The starting design is a 90-residue minibinder that rests its second and third helices against the target, the PTS EIIA type-2 domain-containing protein from Listeria grayi, and pairs a short strand with one of the target's own.

Target sequence: MENKKWLKAYFNQPLQTKKEMYEFIANYGENDQLSHENINRALRERELASNLQIAPHVVLPHFESLALTESSVLIIHLQEEISCWDQTAADIKLVIAILLKTNESLEIKKRNRVIYQKLSR

Starting design: MKTLKELKKELDSLLEQLEHAKPNNPEKAVRLIVKILEVLDEIGDKIEESEEDNDEDYKELSKKKLKFLEIIIKVMDKFPNQTYEFEVSQ

Co-folded model of the target and the binder:
Amino acid sequence: MENKKWLKAYFNQPLQTKKEMYEFIANYGENDQLSHENINRALRERELASNLQIAPHVVLPHFESLALTESSVLIIHLQEEISCWDQTAADIKLVIAILLKTNESLEIKKRNRVIYQKLSR
Amino acid sequence: MKTLKELKKELDSLLEQLEHAKPNNPEKAVRLIVKILEVLDEIGDKIEESEEDNDEDYKELSKKKLKFLEIIIKVMDKFPNQTYEFEVSQ
């Protein structure tokens, strides 16, 4: 019987930069098999490959790994906007991080993918 | 089983409740967010189950998603700096 905390909300957080945000996400996702540094690097590399912005003031970083303890959605609301996230995303007030464990059942994977698709469209 | 029309009414009601969420009850705000995500998923499923092209339903859904995100930003501005975890129990 699994007791899962699949969504966490962080209200009015004082994170001021993208670097601080990625460190926050990496601290959440790290474990004995998945280092903080590996998560941070993967988030930065993914950002270079695709646009993370899904709405005005909202970005949706996405990390997948077999090594994650469990899949999670983090709703991270900022006290102050991150004024320059990247060249195309500015004034970010809400970060929705999707952490997806890749070896989960098809049903769980569909649920998390649908949340990503529903929010990003 | 709920119809698409019933789901859309439920979504509007939940969005209104979230918009009026109070900072002294973060658990209710998070439960509303989770429920809205579930209803959005169900609406998407209902639109996909239709054998006809429903471009207007998808456009309306997209507008509701944007409204949802705007409400989250506005409402959480009023909450203190805190962390709340929503637990899905078996």

The binder's helices meet hydrophobic target residues such as F11 and L94, while its strand and tail run along target K4 to F11. All structures and outcomes here are computed, and none has been checked by experiment. Each trial mutates the baseline, the best design so far, and numbered positions always belong to the binder.

## Trial 1: Helix 2 and tail

Binder P26 touches target F11, F86 pairs with target L7, and E87 touches target K5. Are P to I at position 26, F to L at 86 and E to Y at 87 favourable or unfavourable for binding?

Prediction: Neither; the baseline stays. I26 still touches target F11, L86 keeps the backbone pairing, and Y87 lies along target N3 to K5, with no net benefit.

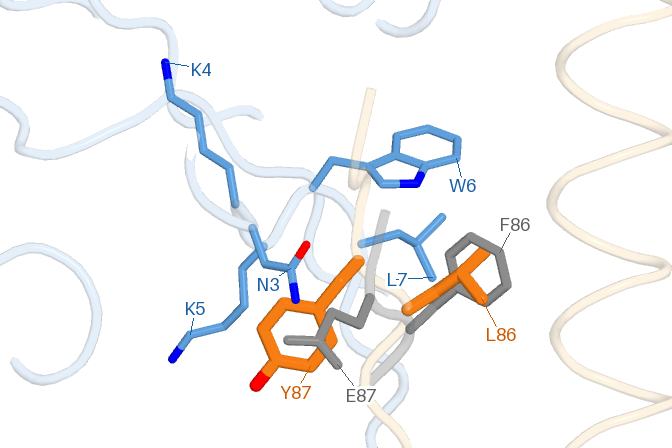
Mutations at 86 and 87 beside target N3 to L7, with old side chains gray, new ones orange and target residues blue. These views use one predicted model apiece and draw its polar contacts as dashes; the description keeps to bonds found in a majority of the models.

## Trial 2: Helix 3 and tail

Binder D55 has no steady contact, and V88 forms a backbone hydrogen bond with target K4. What do D to E at position 55 and V to E at 88 mean for binding?

Prediction: Enhanced binding, and both carry forward. E88 keeps that bond, adds a hydrogen bond to target W6 and forms a salt bridge with target R111. E55 stays clear, so the acid at 88 is the likelier contributor, though neither is tested alone.

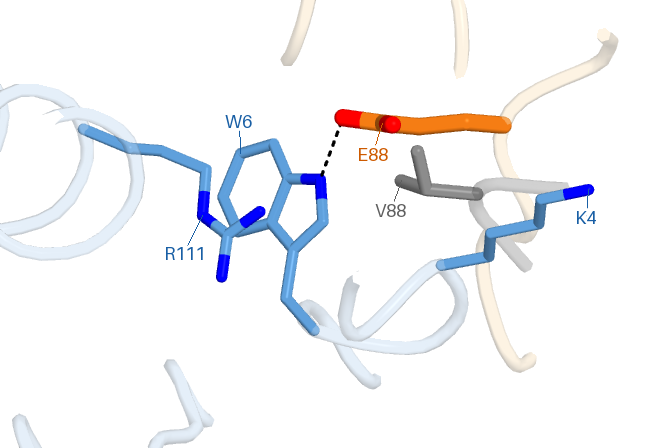
V to E at 88, near target K4, W6 and R111.

## Trial 3: Helices and strand

Binder D41 contacts target R113 and V114, K65 hydrogen-bonds to target K118, and T83 touches target K8 and Y10. How do D to N at position 41, K to L at 65 and T to E at 83 alter recognition?

Prediction: Recognition is unchanged. L65 reaches target I115 and E83 forms a salt bridge with target K8, while N41 swaps its salt bridge for backbone hydrogen bonds. Gains and losses may cancel.

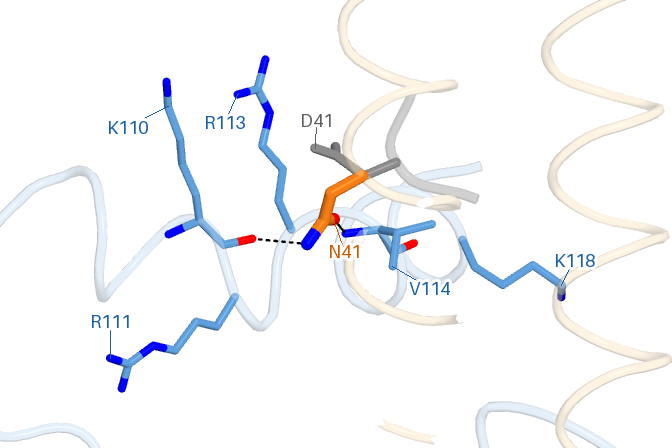
D to N at 41, near target K110, R113 and V114.

## Trial 4: Helix 3 and tail

Binder K65 meets target K118, L66 touches target A55, and F86 rests on target W6 and L7. Are K to L at position 65, L to D at 66 and F to Y at 86 harmful or helpful?

Prediction: Helpful; all three join the baseline. L65 packs against target I115 and K118, D66 forms a salt bridge with K118, and Y86 keeps the old contacts. Replacing a positive charge and adding an acid plausibly suits this lysine, although L65 brought no gain with its earlier partners.

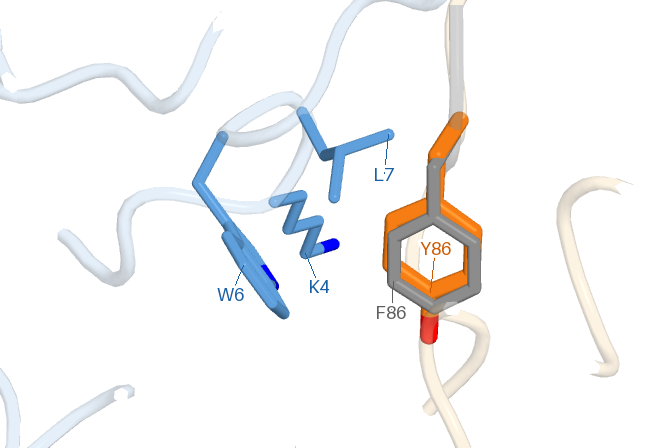
F to Y at 86, beside target K4, W6 and L7.

## Trial 5: Strand and tail

Binder Q82 and E88 contact target F11 and K4, respectively, through both backbone bonds and packing. Are Q to R at position 82 and E to K at 88 favourable or unfavourable?

Prediction: Unfavourable. R82 keeps only its backbone bond, and K88 merely grazes target N3. The lysine-rich target segment may repel the added positive charge.

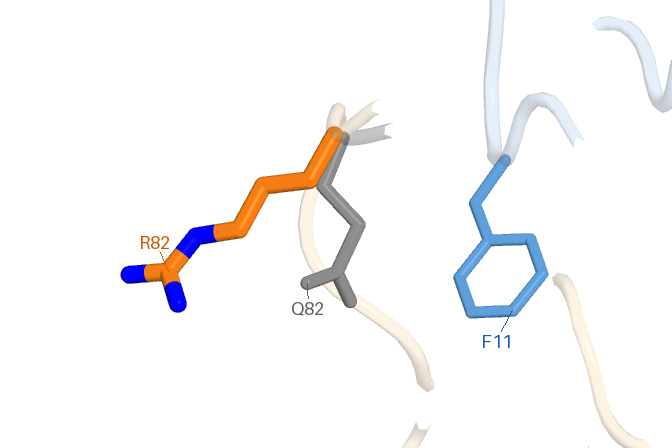
Q to R at 82, beside target F11.

## Trial 6: Both interface helices

Binder G44 skims target R113 and V114, and D66 forms a salt bridge with target K118. What do G to L at position 44 and D to T at 66 mean for binding?

Prediction: Unaltered binding. L44 rests on target R113 and Q117, and T66 hydrogen-bonds to K118, suggesting that a neutral polar partner can serve here.

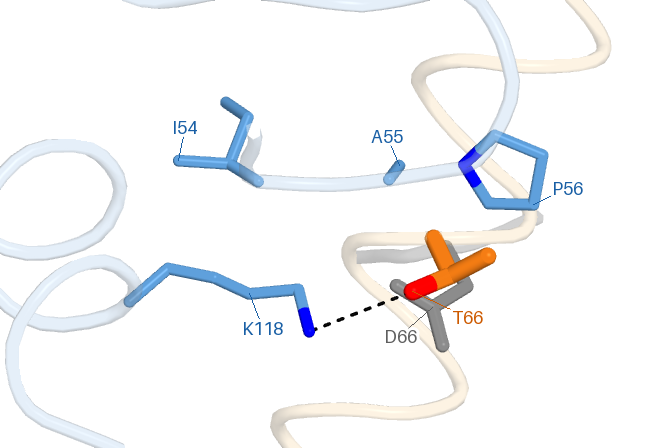
D to T at 66, near target A55, P56 and K118.

## Trial 7: Acidic side chains

Binder D66 pairs with target K118, D77 bonds to target N12, H77 and K93, and E85 touches target K5 and K8. How do D to Q at position 66, D to L at 77 and E to Y at 85 alter recognition?

Prediction: Recognition worsens sharply. Q66 loses target K118, L77 only packs on target H77, and Y85 retains just target K8. Losing salt bridges and hydrogen bonds together probably explains the drop.

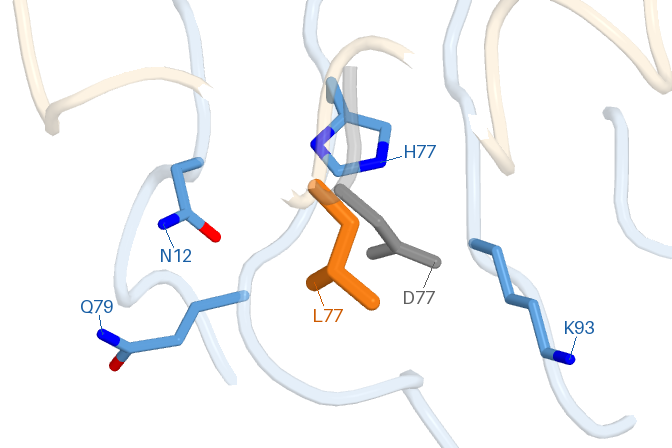
D to L at 77, near target N12, H77 and K93.

## Trial 8: Helix 2 and loop

Binder D41 hydrogen-bonds to the backbone of target N112 to V114, and F79 contacts target F11 and N12. Are D to E at position 41 and F to H at 79 harmful or helpful?

Prediction: Roughly neutral. E41 forms a salt bridge with target R113 but loses the N112 bond, and H79 preserves the old contacts. Both sites seem to tolerate related side chains.

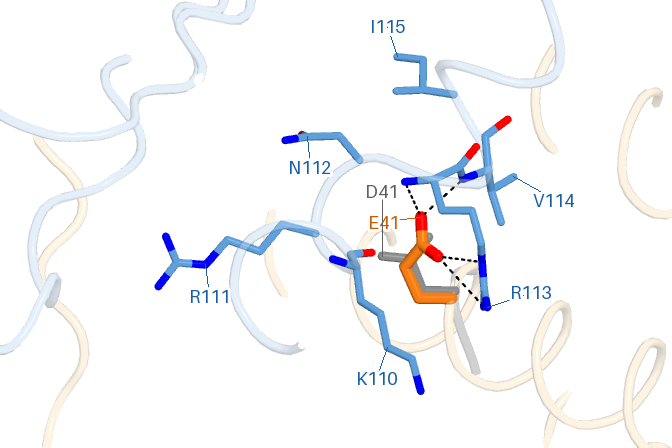
D to E at 41, beside target K110 to I115.

## Trial 9: Helices and loop

Binder E48 forms a salt bridge with target R113, L61 touches target V114, and P80 skims target F11 and N12. Are E to L at position 48, L to R at 61 and P to A at 80 favourable or unfavourable?

Prediction: Strongly unfavourable. The binder finds no reliable placement, so its new contacts are unknown. Removing an acid and adding arginine near target R113 may create repulsion.

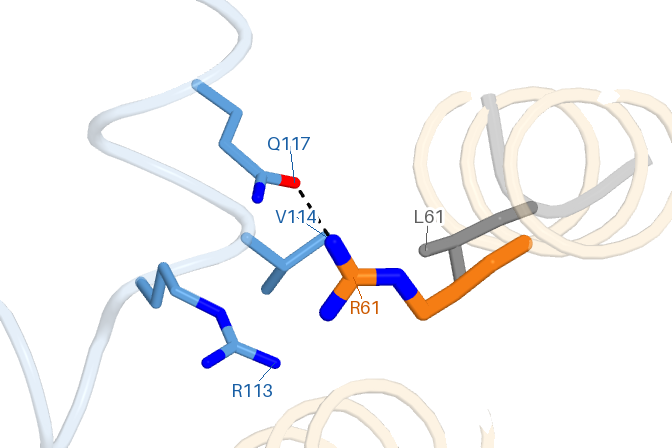
L to R at 61, near target R113, V114 and Q117.

## Trial 10: Along helix 2

Binder V30 touches target F11, and E48 pairs with target R113. What do V to L at position 30 and E to L at 48 mean for binding?

Prediction: Greatly reduced binding. L30 shifts to target A9, and L48 makes no lasting contact. Both large drops involving L48 suggest its lost charge matters, though other mutations accompany it each time.

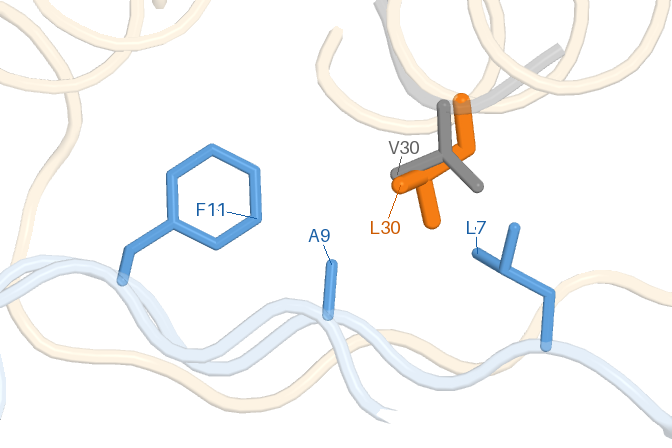
V to L at 30, near target L7, A9 and F11.

## Trial 11: Hydrophobic side chains

Binder V30 touches target F11, and L69 rests on target I54 and V58. How do V to I at position 30 and L to V at 69 alter recognition?

Prediction: Recognition worsens. I30 adds target A9, while the shorter V69 trades target I54 for L94. Side-chain size may matter at either site, but the contacts offer no clear explanation.

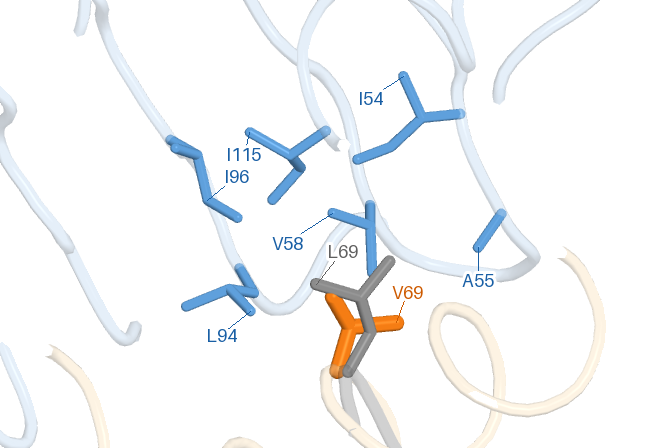
L to V at 69, near target I54, V58 and L94.

## Trial 12: Size and shape

Binder L37 touches target I115, L61 touches target V114, and F79 meets target F11 and N12. Are L to F at position 37, L to I at 61 and F to W at 79 harmful or helpful?

Prediction: Harmful. F37 adds target W6, L7 and I75, and W79 keeps the old contacts, but I61 hardly reaches V114. Binder D41 also loses backbone bonds, so extra bulk may disturb the nearby fit.

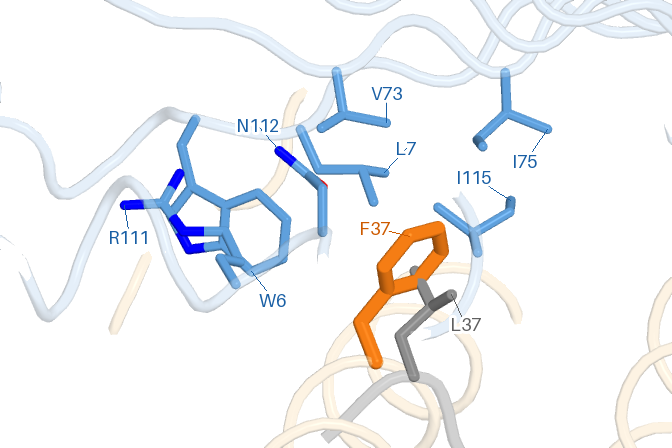
L to F at 37, among target W6, L7, I75 and I115.

## Trial 13: Acid length and placement

Binder E48 pairs with target R113, E52 has no steady contact, and T83 touches target Y10. Are E to D at position 48, E to D at 52 and T to E at 83 favourable or unfavourable?

Prediction: Neither. D48 retains the salt bridge, suggesting charge matters more than length. D52 stays clear, and E83 again pairs with target K8 without an overall gain.

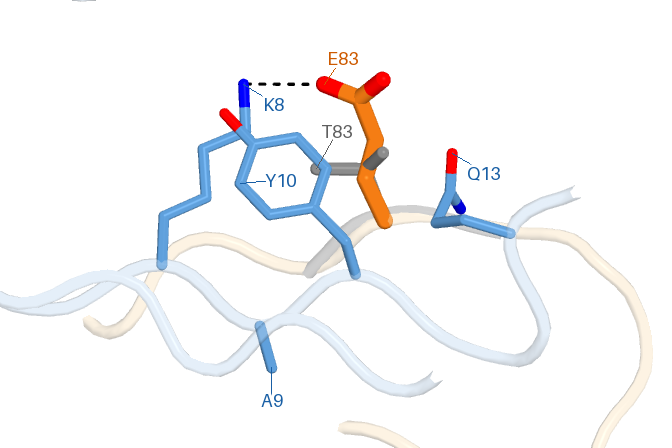
T to E at 83, beside target K8 and Y10.

## Trial 14: Helix 1 and chain end

Binder H20 has no steady contact, and Q90 grazes target K4. What do H to S at position 20 and Q to N at 90 mean for binding?

Prediction: Unaltered binding. S20 stays clear, and N90 hydrogen-bonds to target K4, perhaps too peripherally to matter.

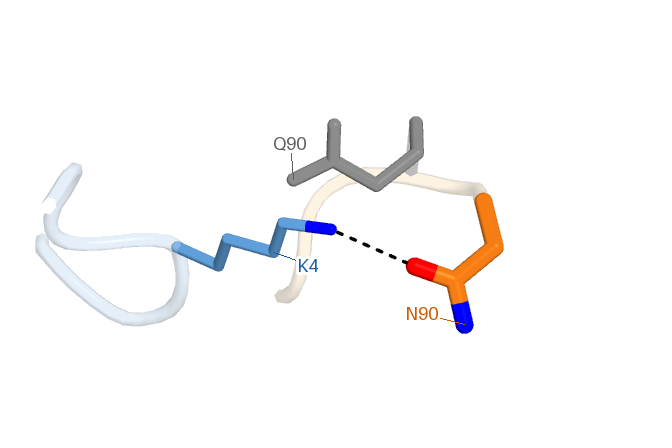
Q to N at 90, beside target K4.

## Trial 15: Helix 2 and strand

Binder D41 bonds to target N112 to V114, G44 skims target R113 and V114, and T83 touches target Y10. How do D to N at position 41, G to L at 44 and T to E at 83 alter recognition?

Prediction: Recognition is unchanged. N41 bonds to the backbone of target K110, R111 and V114, L44 adds packing, and E83 pairs with target K8. Hydrogen bonding apparently suffices at 41.

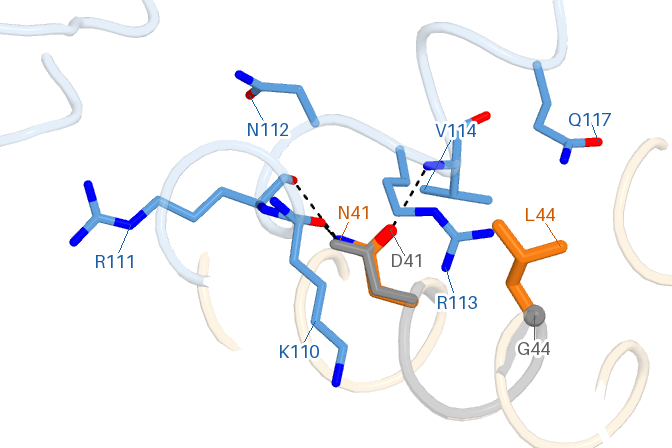
D to N at 41 and G to L at 44, near target K110 to V114 and Q117.

## Trial 16: Helix 2 and loop

Binder P26 touches target F11, V34 touches target W6 and L7, and N81 hydrogen-bonds to target N12. Are P to F at position 26, V to W at 34 and N to S at 81 harmful or helpful?

Prediction: Harmful. The larger rings reach no additional target residues, and S81 loses the hydrogen bond. Binder L37 leaves target I115, possibly through crowding.

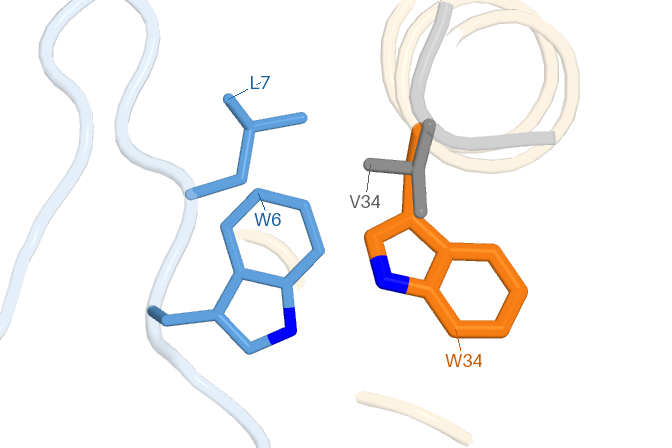
V to W at 34, beside target W6 and L7.

## Trial 17: Moving a charge

Binder P26 touches target F11, and E88 bonds to target K4. Are P to E at position 26 and E to M at 88 favourable or unfavourable?

Prediction: Strongly unfavourable. E26 places a charge against the hydrophobic F11 ring, and M88 loses the K4 bond, as K88 did. The tail may need its acid to stay seated.

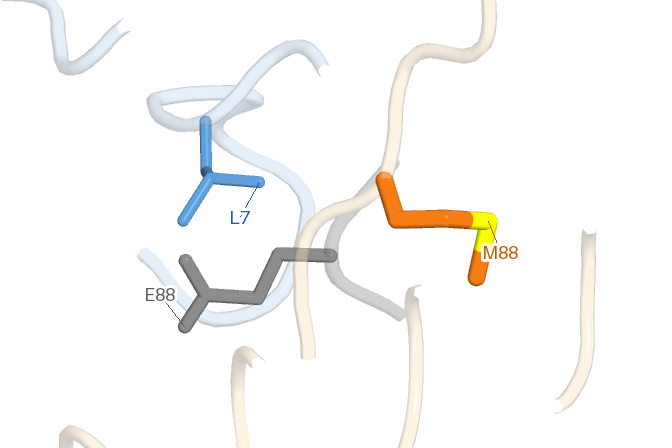
E to M at 88 near target L7, with the old binder superimposed on the new pose.

## Trial 18: Helices and strand

Binder E48 pairs with target R113, K78 has no steady contact, and T83 touches target Y10. What do E to D at position 48, K to R at 78 and T to E at 83 mean for binding?

Prediction: Unaltered binding. D48 keeps its salt bridge and R78 stays clear. E83 pairs with target K8 again, but solvent exposure may leave that bridge worth little.

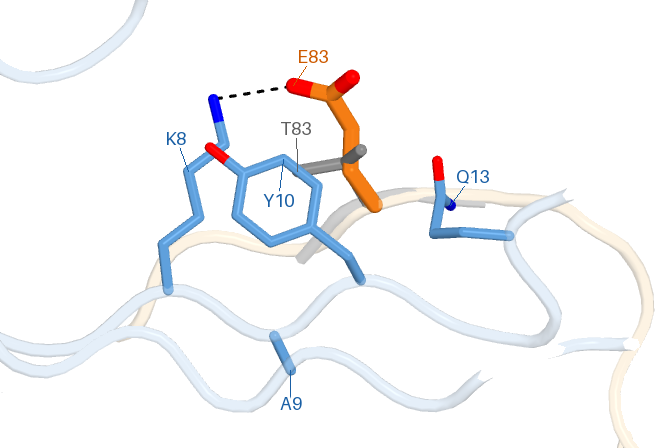
T to E at 83, near target K8 and Y10.

## Trial 19: Helix 2 and tail

Binder V34 and Y86 both rest on target W6 and L7. How do V to F at position 34 and Y to I at 86 alter recognition?

Prediction: Recognition worsens sharply. F34 retains only target L7, while I86 loses its backbone pairing and just grazes target K8. Leucine was tolerated at 86 earlier, so crowding at 34 or isoleucine's branching may be responsible.

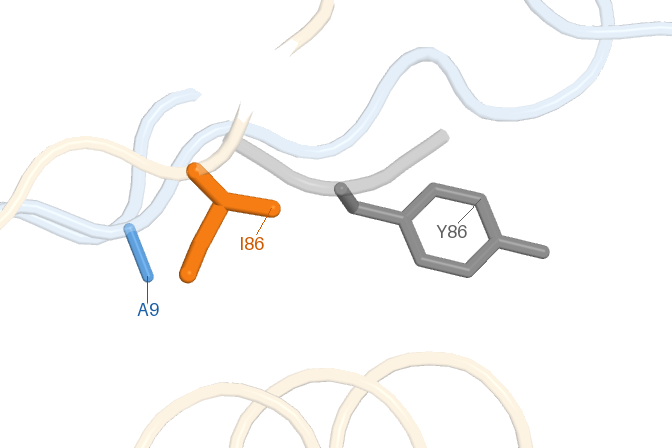
Y to I at 86 near target A9, with the old binder superimposed on the new pose.

## What the target wants

The best design comes from trial 4 and carries E55, L65, D66, Y86 and E88. Its modelled interface is confident, and it is predicted to bind far better than the start.

Final design: MKTLKELKKELDSLLEQLEHAKPNNPEKAVRLIVKILEVLDEIGDKIEESEEDNEEDYKELSKKLDKFLEIIIKVMDKFPNQTYEYEESQ

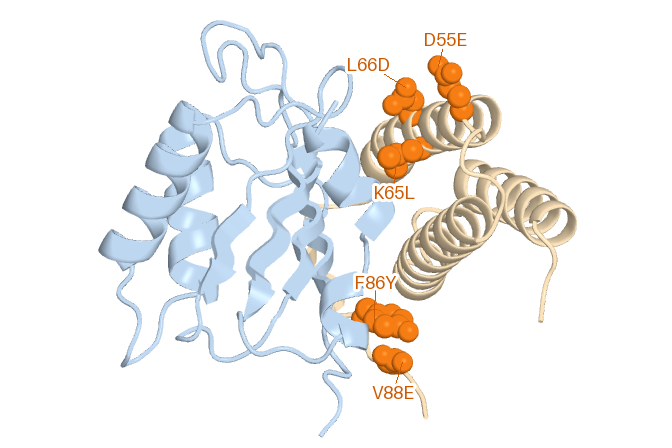
The final complex, with the target pale blue, the binder pale orange and mutated side chains as orange spheres.

The predictions favour backbone pairing from binder Q82, Y84, Y86 and E88 along target F11 to K4. They favour modest hydrophobic side chains at 30, 34, 37, 61, 65 and 69, beside the unvaried I72, I73 and M76 over target I75 and L94.

They also favour acids at 48, facing target R113, at 77, facing target H77 and K93, and at 88, beside target K4. Position 66 suits aspartate or threonine reaching target K118, and 41 accepts aspartate, glutamate or asparagine.

Since the mutations come in groups, the warnings are inferences: avoid enlarging 30, 34 or 37, placing charge at 26, adding positive charge near the target's lysines and arginines, or replacing the key acids with hydrophobic residues.